A binder to the bacterial large ribosomal subunit protein uL13 faces a mixed chemical problem. At the site considered here, lysines and arginines lie among hydrophobic side chains and accessible backbone groups, so a nanobody must cover nonpolar surface without stranding polar groups that would otherwise be solvated. All structures and outcomes below are computed, and none has been measured.

Target sequence: MKTFTATPETVTRDWFVVDADGKTLGRIATEIALRLRGKHKPEYTPHVDTGDYIIVINAEKVTVTGNKAQGKTYYSHSGFPGGIKQISFEKLQAHKPEMIIEKAVKGMLPKGPLGRAMFRKLKVYAGAEHNHAAQQPQVLDI

Starting nanobody: EVQLVESGGGVVQPGGSLRLSCVASRIDVGMSEMAWYRQTPGNQRDWLATIIGDDLTFYADSVKGRFTVSRDNAKNTVYLQMNSLRPEDTALYYCRDDYSEYWGQGTLVTVSS

Predicted complex (target, then binder):
Amino acid sequence: MKTFTATPETVTRDWFVVDADGKTLGRIATEIALRLRGKHKPEYTPHVDTGDYIIVINAEKVTVTGNKAQGKTYYSHSGFPGGIKQISFEKLQAHKPEMIIEKAVKGMLPKGPLGRAMFRKLKVYAGAEHNHAAQQPQVLDI
Amino acid sequence: EVQLVESGGGVVQPGGSLRLSCVASRIDVGMSEMAWYRQTPGNQRDWLATIIGDDLTFYADSVKGRFTVSRDNAKNTVYLQMNSLRPEDTALYYCRDDYSEYWGQGTLVTVSS
Repeated sequence: MKTFTATPETVTRDWFVVDADGKTLGRIATEIALRLRGKHKPEYTPHVDTGDYIIVINAEKVTVTGNKAQGKTYYSHSGFPGGIKQISFEKLQAHKPEMIIEKAVKGMLPKGPLGRAMFRKLKVYAGAEHNHAAQQPQVLDI
Repeated sequence: EVQLVESGGGVVQPGGSLRLSCVASRIDVGMSEMAWYRQTPGNQRDWLATIIGDDLTFYADSVKGRFTVSRDNAKNTVYLQMNSLRPEDTALYYCRDDYSEYWGQGTLVTVSS
């Protein structure tokens, strides 16, 4: 009898769908990141990507926690001469709804090749439809 | 249980600067939505700033351009750099982990002539 140790070739990966409608950004990003990293799995190994594929739908409908304020400002832009572009959450959500979830999750993943592999398993869609039906993803209620 | 310990408060003159720290235990600040709030007597706690992941930050209108939230994952610590302080910034400042909903005990900031 041999002890099972995960390798890239032996890892099985499932597909899940997360509906972002009405969910808070930080809470769903945390849950997504945990599943992309695979830390919830018994075969978890720190140097092997054991995570699952996560599809996010309705990204345009995600909310943020805190007081409701029209003046909430996104400050992730790095370039500064003439100023960092200040944009409200609502305006950023209208232009790039997928980016907000992607950026939150990416910031919770390891840096380097392993983290990039984990991030590639995240598929974010602004609206209710995605194009991964062939993978028969399971609904993840978080 | 989650613990959040704020520090760095004190007395400063108007126009001055302070950096607040929030050291966390039993949570990973890099996997959480971390926020700063403040409270004056007789009022509700006011949200000031939030950091999610590496550099996704949000600010209330009252502090944008003056306050900066950041974190250091190696120290499991969140910071609030407060510049151009005004007397109305006088308050008890709290750190919160919005994922677990735990609050720190607060650190007092007094801005006075």

Numbering runs sequentially along each chain, without an antibody scheme. Each variant is built on and compared with the reference, the best design up to that point.

## Variant 1: I52L

I52L, in CDR2, comes out far behind in the prediction. The binder's Ile52 rests against target Leu25, Gly26 and Ala104, whereas the leucine variant cannot be placed reliably. Since the two residues are isomers, the patch probably depends on side-chain shape as well as hydrophobicity.

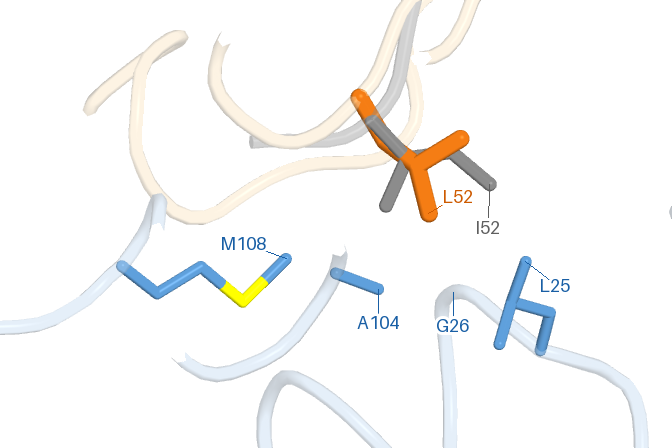
I52L near target Leu25, Gly26, Ala104 and Met108, with the old side chain gray, the new one orange and target residues blue. Dashes in these pictures mark polar contacts in a single prediction; some don't hold up in repeat predictions, and the text doesn't count them.

## Variant 2: D98L

The CDR3 edit D98L is inferior by the score. The binder's Asp98 hydrogen-bonds to target Thr65 and, through its own backbone, to Arg27. Leucine leaves the pose uncertain, perhaps because a purely nonpolar group suits this polar neighborhood poorly.

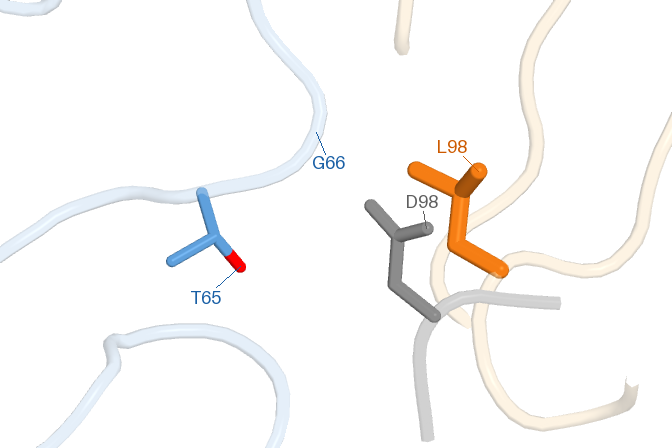
D98L with target Thr65 and Gly66.

## Variant 3: D98Q

D98Q comes out about level with the reference. Glutamine lies against target Thr65 but keeps neither hydrogen bond. The binder's Tyr99 also loses target Thr30 and Glu31 and changes how it bonds to Arg27. Aspartate's bonds thus seem dispensable, at least when the replacement is polar.

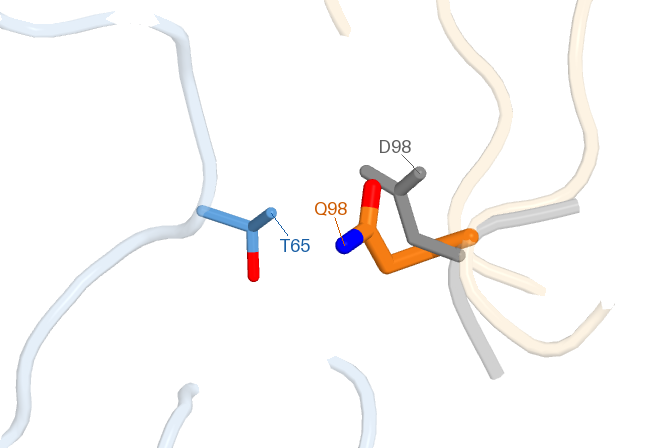
D98Q beside target Thr65.

## Variant 4: E33M

In CDR1, E33M is markedly inferior by the score. The binder's Glu33 hydrogen-bonds to target Thr65 and the backbone of Gly26; with methionine, no dependable pose emerges. A thioether offers similar reach but weak hydrogen bonding, which may explain the loss.

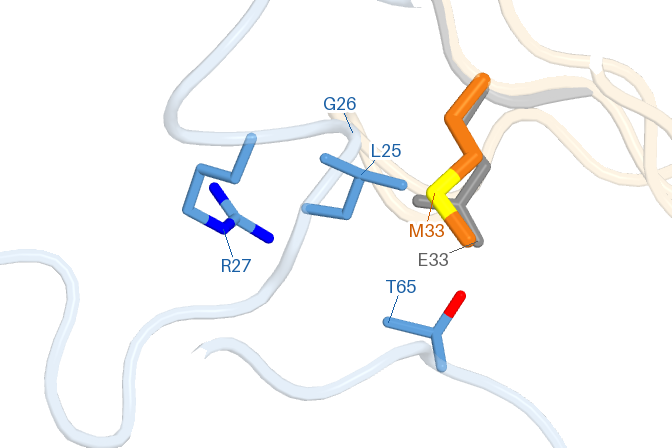
E33M, laid onto the earlier design's pose, with target Leu25, Gly26, Arg27 and Thr65.

## Variant 5: Y99Q

The score is essentially unchanged by Y99Q in CDR3. The binder's Tyr99 lies against target Arg27 and Thr30 and hydrogen-bonds to Arg27 and Glu31. Glutamine holds no persistent contact, and the salt bridge from binder Glu101 to Arg27 disappears. The contacts do not explain why this costs so little.

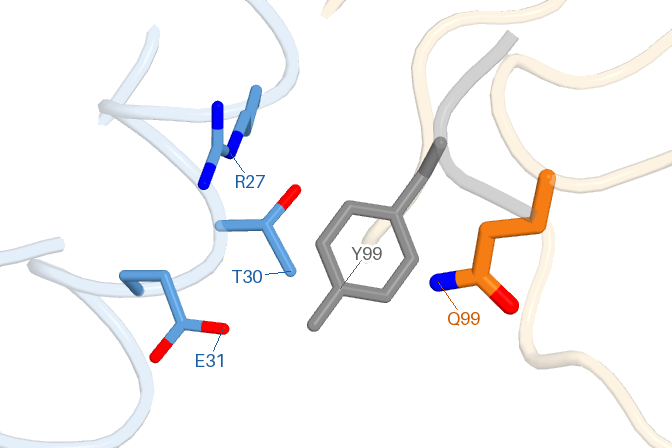
Y99Q with target Arg27, Thr30 and Glu31.

## Variant 6: M31W and D98G

Together, M31W in CDR1 and D98G in CDR3 fall far behind in the prediction. The binder's Met31 nestles against target Ala33, Leu34 and Met108, with its backbone bonded to Thr30, but the variant has no trustworthy pose. Tryptophan might crowd that patch, and glycine removes Asp98's bond to target Thr65; their effects cannot be separated.

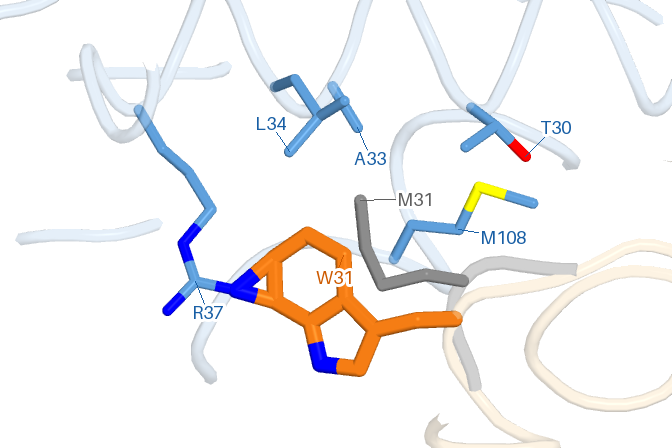
M31W with target Thr30, Ala33, Leu34, Arg37 and Met108.

## Variant 7: D54E

D54E, in CDR2, roughly ties with the reference. Glutamate preserves aspartate's salt bridge to target Lys111 but gives up contact with Gly107, while binder Tyr59 and Asp61 reach target Tyr74. The length of the acid appears to matter little.

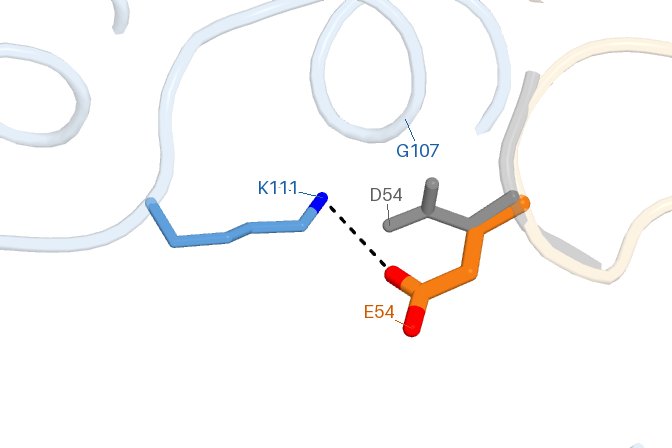
D54E beside target Gly107 and Lys111.

## Variant 8: M31R

M31R proves far inferior by the score. Methionine's fit against target Ala33, Leu34 and Met108 gives way to an unresolved pose. A positive charge is plausibly unwelcome on this nonpolar patch, especially with target Arg37 nearby.

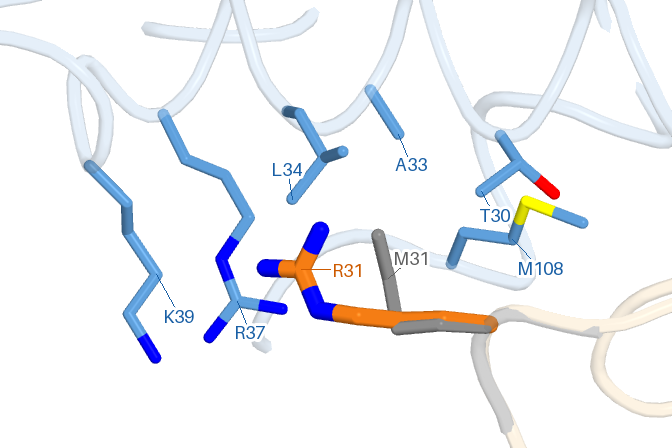
M31R, laid onto the earlier design's pose, with target Thr30, Ala33, Leu34, Arg37, Lys39 and Met108.

## Variant 9: M31L and E33F

Pairing M31L with E33F puts the design far behind in the prediction, with no reliable placement. Leucine keeps position 31 hydrophobic, though branched, while phenylalanine cannot reproduce Glu33's hydrogen bonds to target Gly26 and Thr65. Either edit, or both, could be responsible.

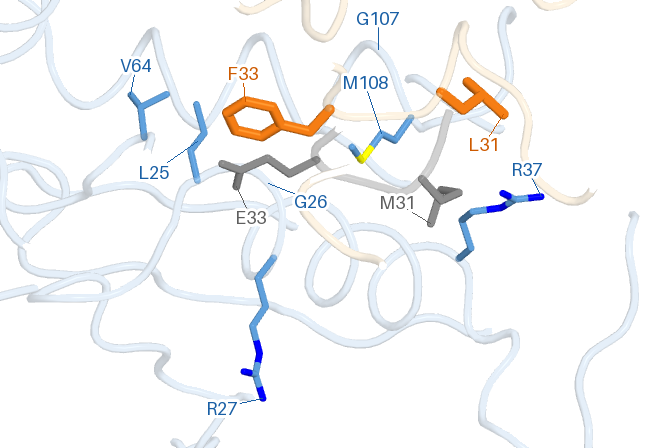
E33F and M31L with target Leu25, Gly26, Arg27, Arg37, Val64, Gly107 and Met108.

## Variant 10: G53M and Y99R

G53M in CDR2, combined with Y99R, is inferior by a wide margin in the score, and the pose is uncertain. The binder's Gly53 only grazes target Ala104, Gly107 and Met108, where a side chain may lack room. Arginine at 99 could also repel target Arg27. Neither explanation is tested alone.

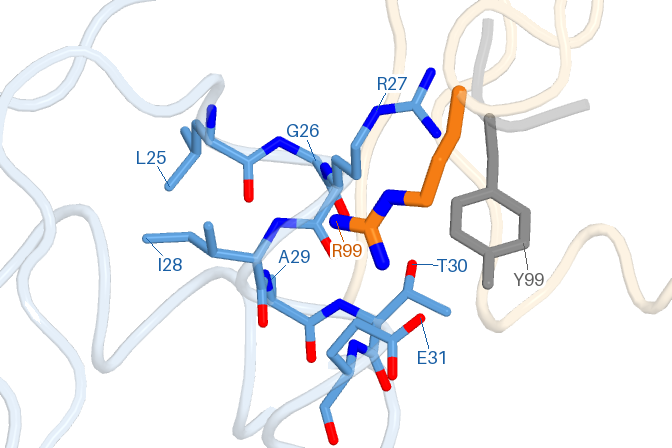
Y99R, laid onto the earlier design's pose, with target Leu25 through Glu31.

## Variant 11: S32T and D54R

S32T in CDR1 and D54R together come out ahead in the prediction and form the new reference. The binder's Thr32, like serine, only brushes target Thr30 and Met108. Arg54 gives up the salt bridge to target Lys111 but lies along that residue and Gly107, hydrogen-bonding to the backbone of Leu109 and, through its own backbone, to that of Gly107. These bonds may outweigh the like charge of Lys111, although neither edit can be credited alone.

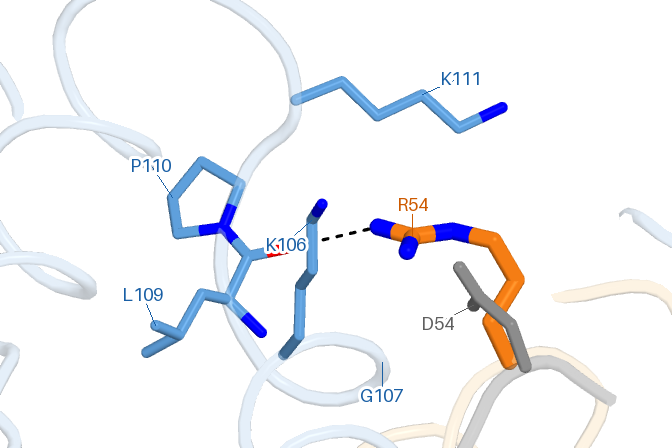
D54R with target Lys106, Gly107, Leu109, Pro110 and Lys111.

## Variant 12: D55Y

D55Y, in CDR2, is superior by the score and is carried forward. Aspartate's salt bridge to target Lys103 is exchanged for tyrosine lying against Lys106 and Gly107. Binder Arg54 no longer holds its charge close to target Lys111, and Tyr99 settles against target Glu31. A ring covering backbone and lysine methylenes may be worth more here than an ion pair competing with water.

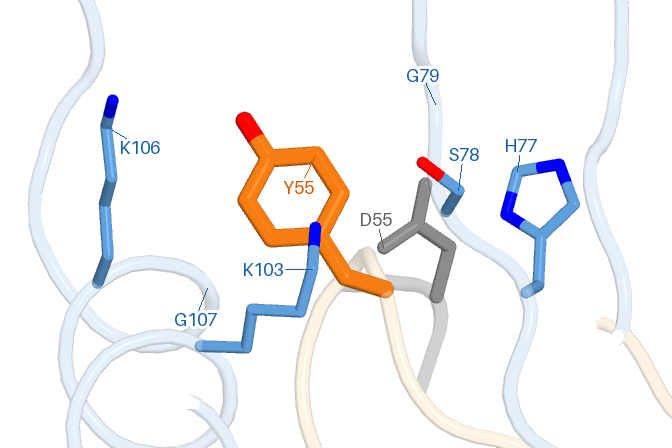
D55Y with target His77, Ser78, Gly79, Lys103, Lys106 and Gly107.

## Variant 13: E33Q

With E33Q the prediction stays about even, and the reference keeps glutamate. Glutamine loses the hydrogen bond to target Thr65 but makes one to the backbone of Gly26. Set beside methionine, this suggests that hydrogen bonding matters more than charge at position 33.

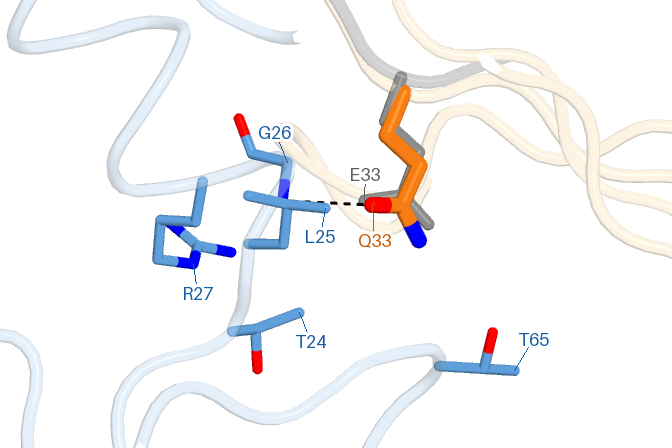
E33Q with target Thr24, Leu25, Gly26, Arg27 and Thr65.

## Variant 14: Y99W

Y99W comes out behind in the prediction. Tryptophan retains tyrosine's contacts with target Arg27 and Thr30 but loses Glu31, and binder Ile52 parts from target Gly26. Since glutamine lost Glu31 without penalty, the larger ring's bulk is the likelier cause.

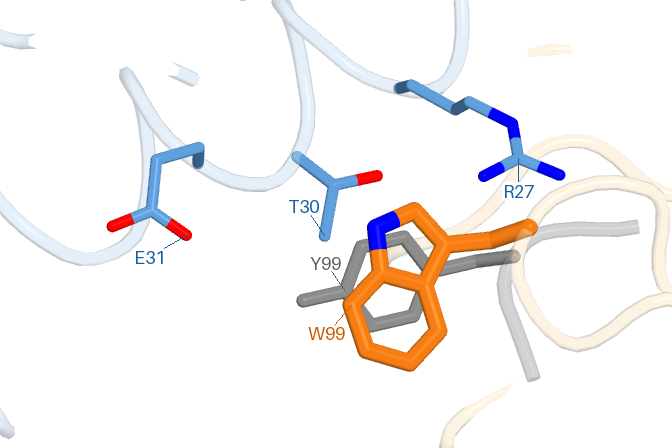
Y99W with target Arg27, Thr30 and Glu31.

## Variant 15: Y99N

By the score, Y99N is superior, and it becomes the reference. Asparagine gives up target Glu31 but hydrogen-bonds to Thr30 and the backbones of Gly26 and Arg27, suggesting that a short amide fits closely here. Elsewhere, binder Glu33 trades target Thr65 for a salt bridge with Lys68, framework Trp47 meets target Asn67 and Lys68, and Ile52 loses Gly26.

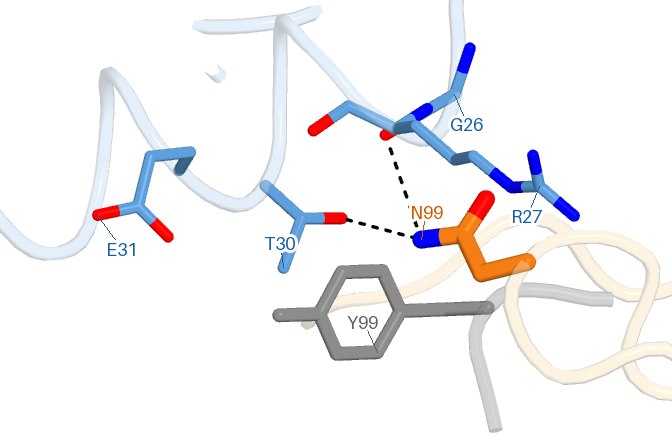
Y99N with target Gly26, Arg27, Thr30 and Glu31.

## Variant 16: E33F

On its own, E33F trails far behind in the prediction. The binder's Glu33 bonds to the backbone of target Gly26 and pairs with Lys68; phenylalanine can do neither, and the complex has no convincing pose. As with methionine, a nonpolar group probably leaves these partners unsatisfied.

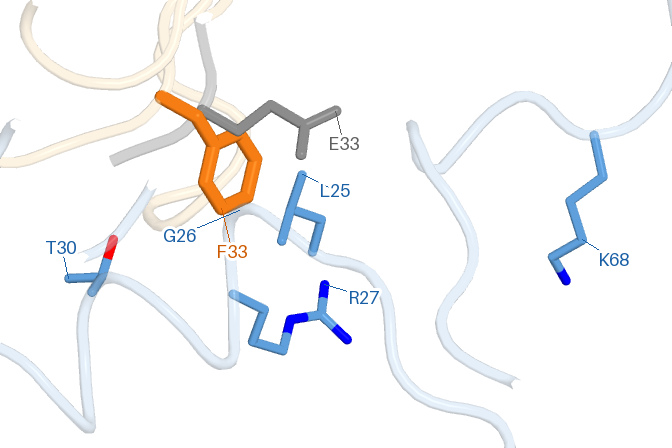
E33F with target Leu25, Gly26, Arg27, Thr30 and Lys68.

## Variant 17: G30Y and N99Q

G30Y in CDR1 with N99Q is greatly inferior by the score. The binder's Tyr30 merely skims target Arg37 and Met108, much as glycine skimmed Gly107 and Met108. Gln99 keeps most of asparagine's hydrogen bonds but loses the one to the backbone of target Arg27. Binder Glu33 and Trp47 let go of target Lys68, while Glu33 regains Thr65 and Ile52 regains Gly26. The longer amide or the loss of a flexible glycine could account for the result.

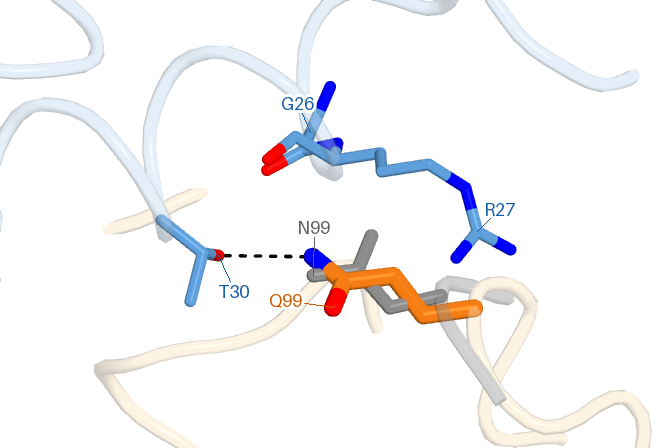
N99Q with target Gly26, Arg27 and Thr30.

## What the site favors

The best design overall is variant 15, carrying S32T, D54R, D55Y and Y99N. It comes out far ahead of the start in the prediction, with a confidently modelled interface.

Final nanobody: EVQLVESGGGVVQPGGSLRLSCVASRIDVGMTEMAWYRQTPGNQRDWLATIIGRYLTFYADSVKGRFTVSRDNAKNTVYLQMNSLRPEDTALYYCRDDNSEYWGQGTLVTVSS

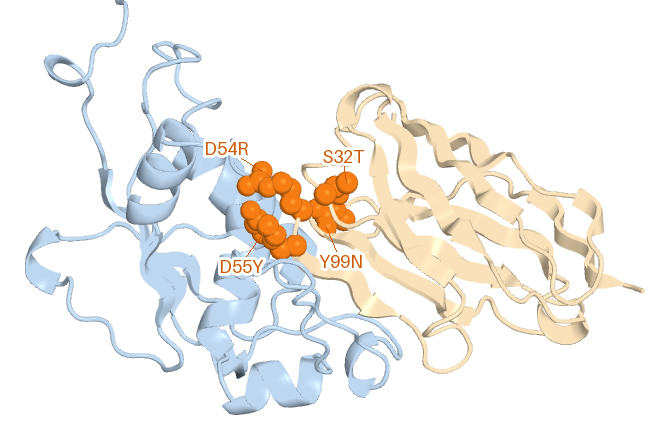
The final complex, with the target pale blue, the binder pale orange and side chains that differ from the start as orange spheres.

The predictions favor keeping the binder's hydrophobic anchors: Met31 against target Leu34 and Met108, and Ile52 against Leu25 and Ala104. Position 33 suits a hydrogen-bonding glutamate or glutamine near target Gly26, and position 99 a short amide reaching Gly26, Arg27 and Thr30. Along target Lys106 to Lys111, tyrosine is favored at 55, as is arginine at 54, though the latter is tested only with Thr32. Binder Trp47, Leu56 and Phe58 extend the contact surface, while Asp98 and Glu101 pair with target Lys68 and Arg27.

The predictions disfavor nonpolar replacements at 33, arginine at 31, leucine at 52 or 98, and tryptophan at 99. Replacing the glycines at 30 and 53 is suspect, though only on evidence from paired edits. Overall, close fit and hydrogen bonds to the target's backbone appear to be better guides than matching every lysine with an acid.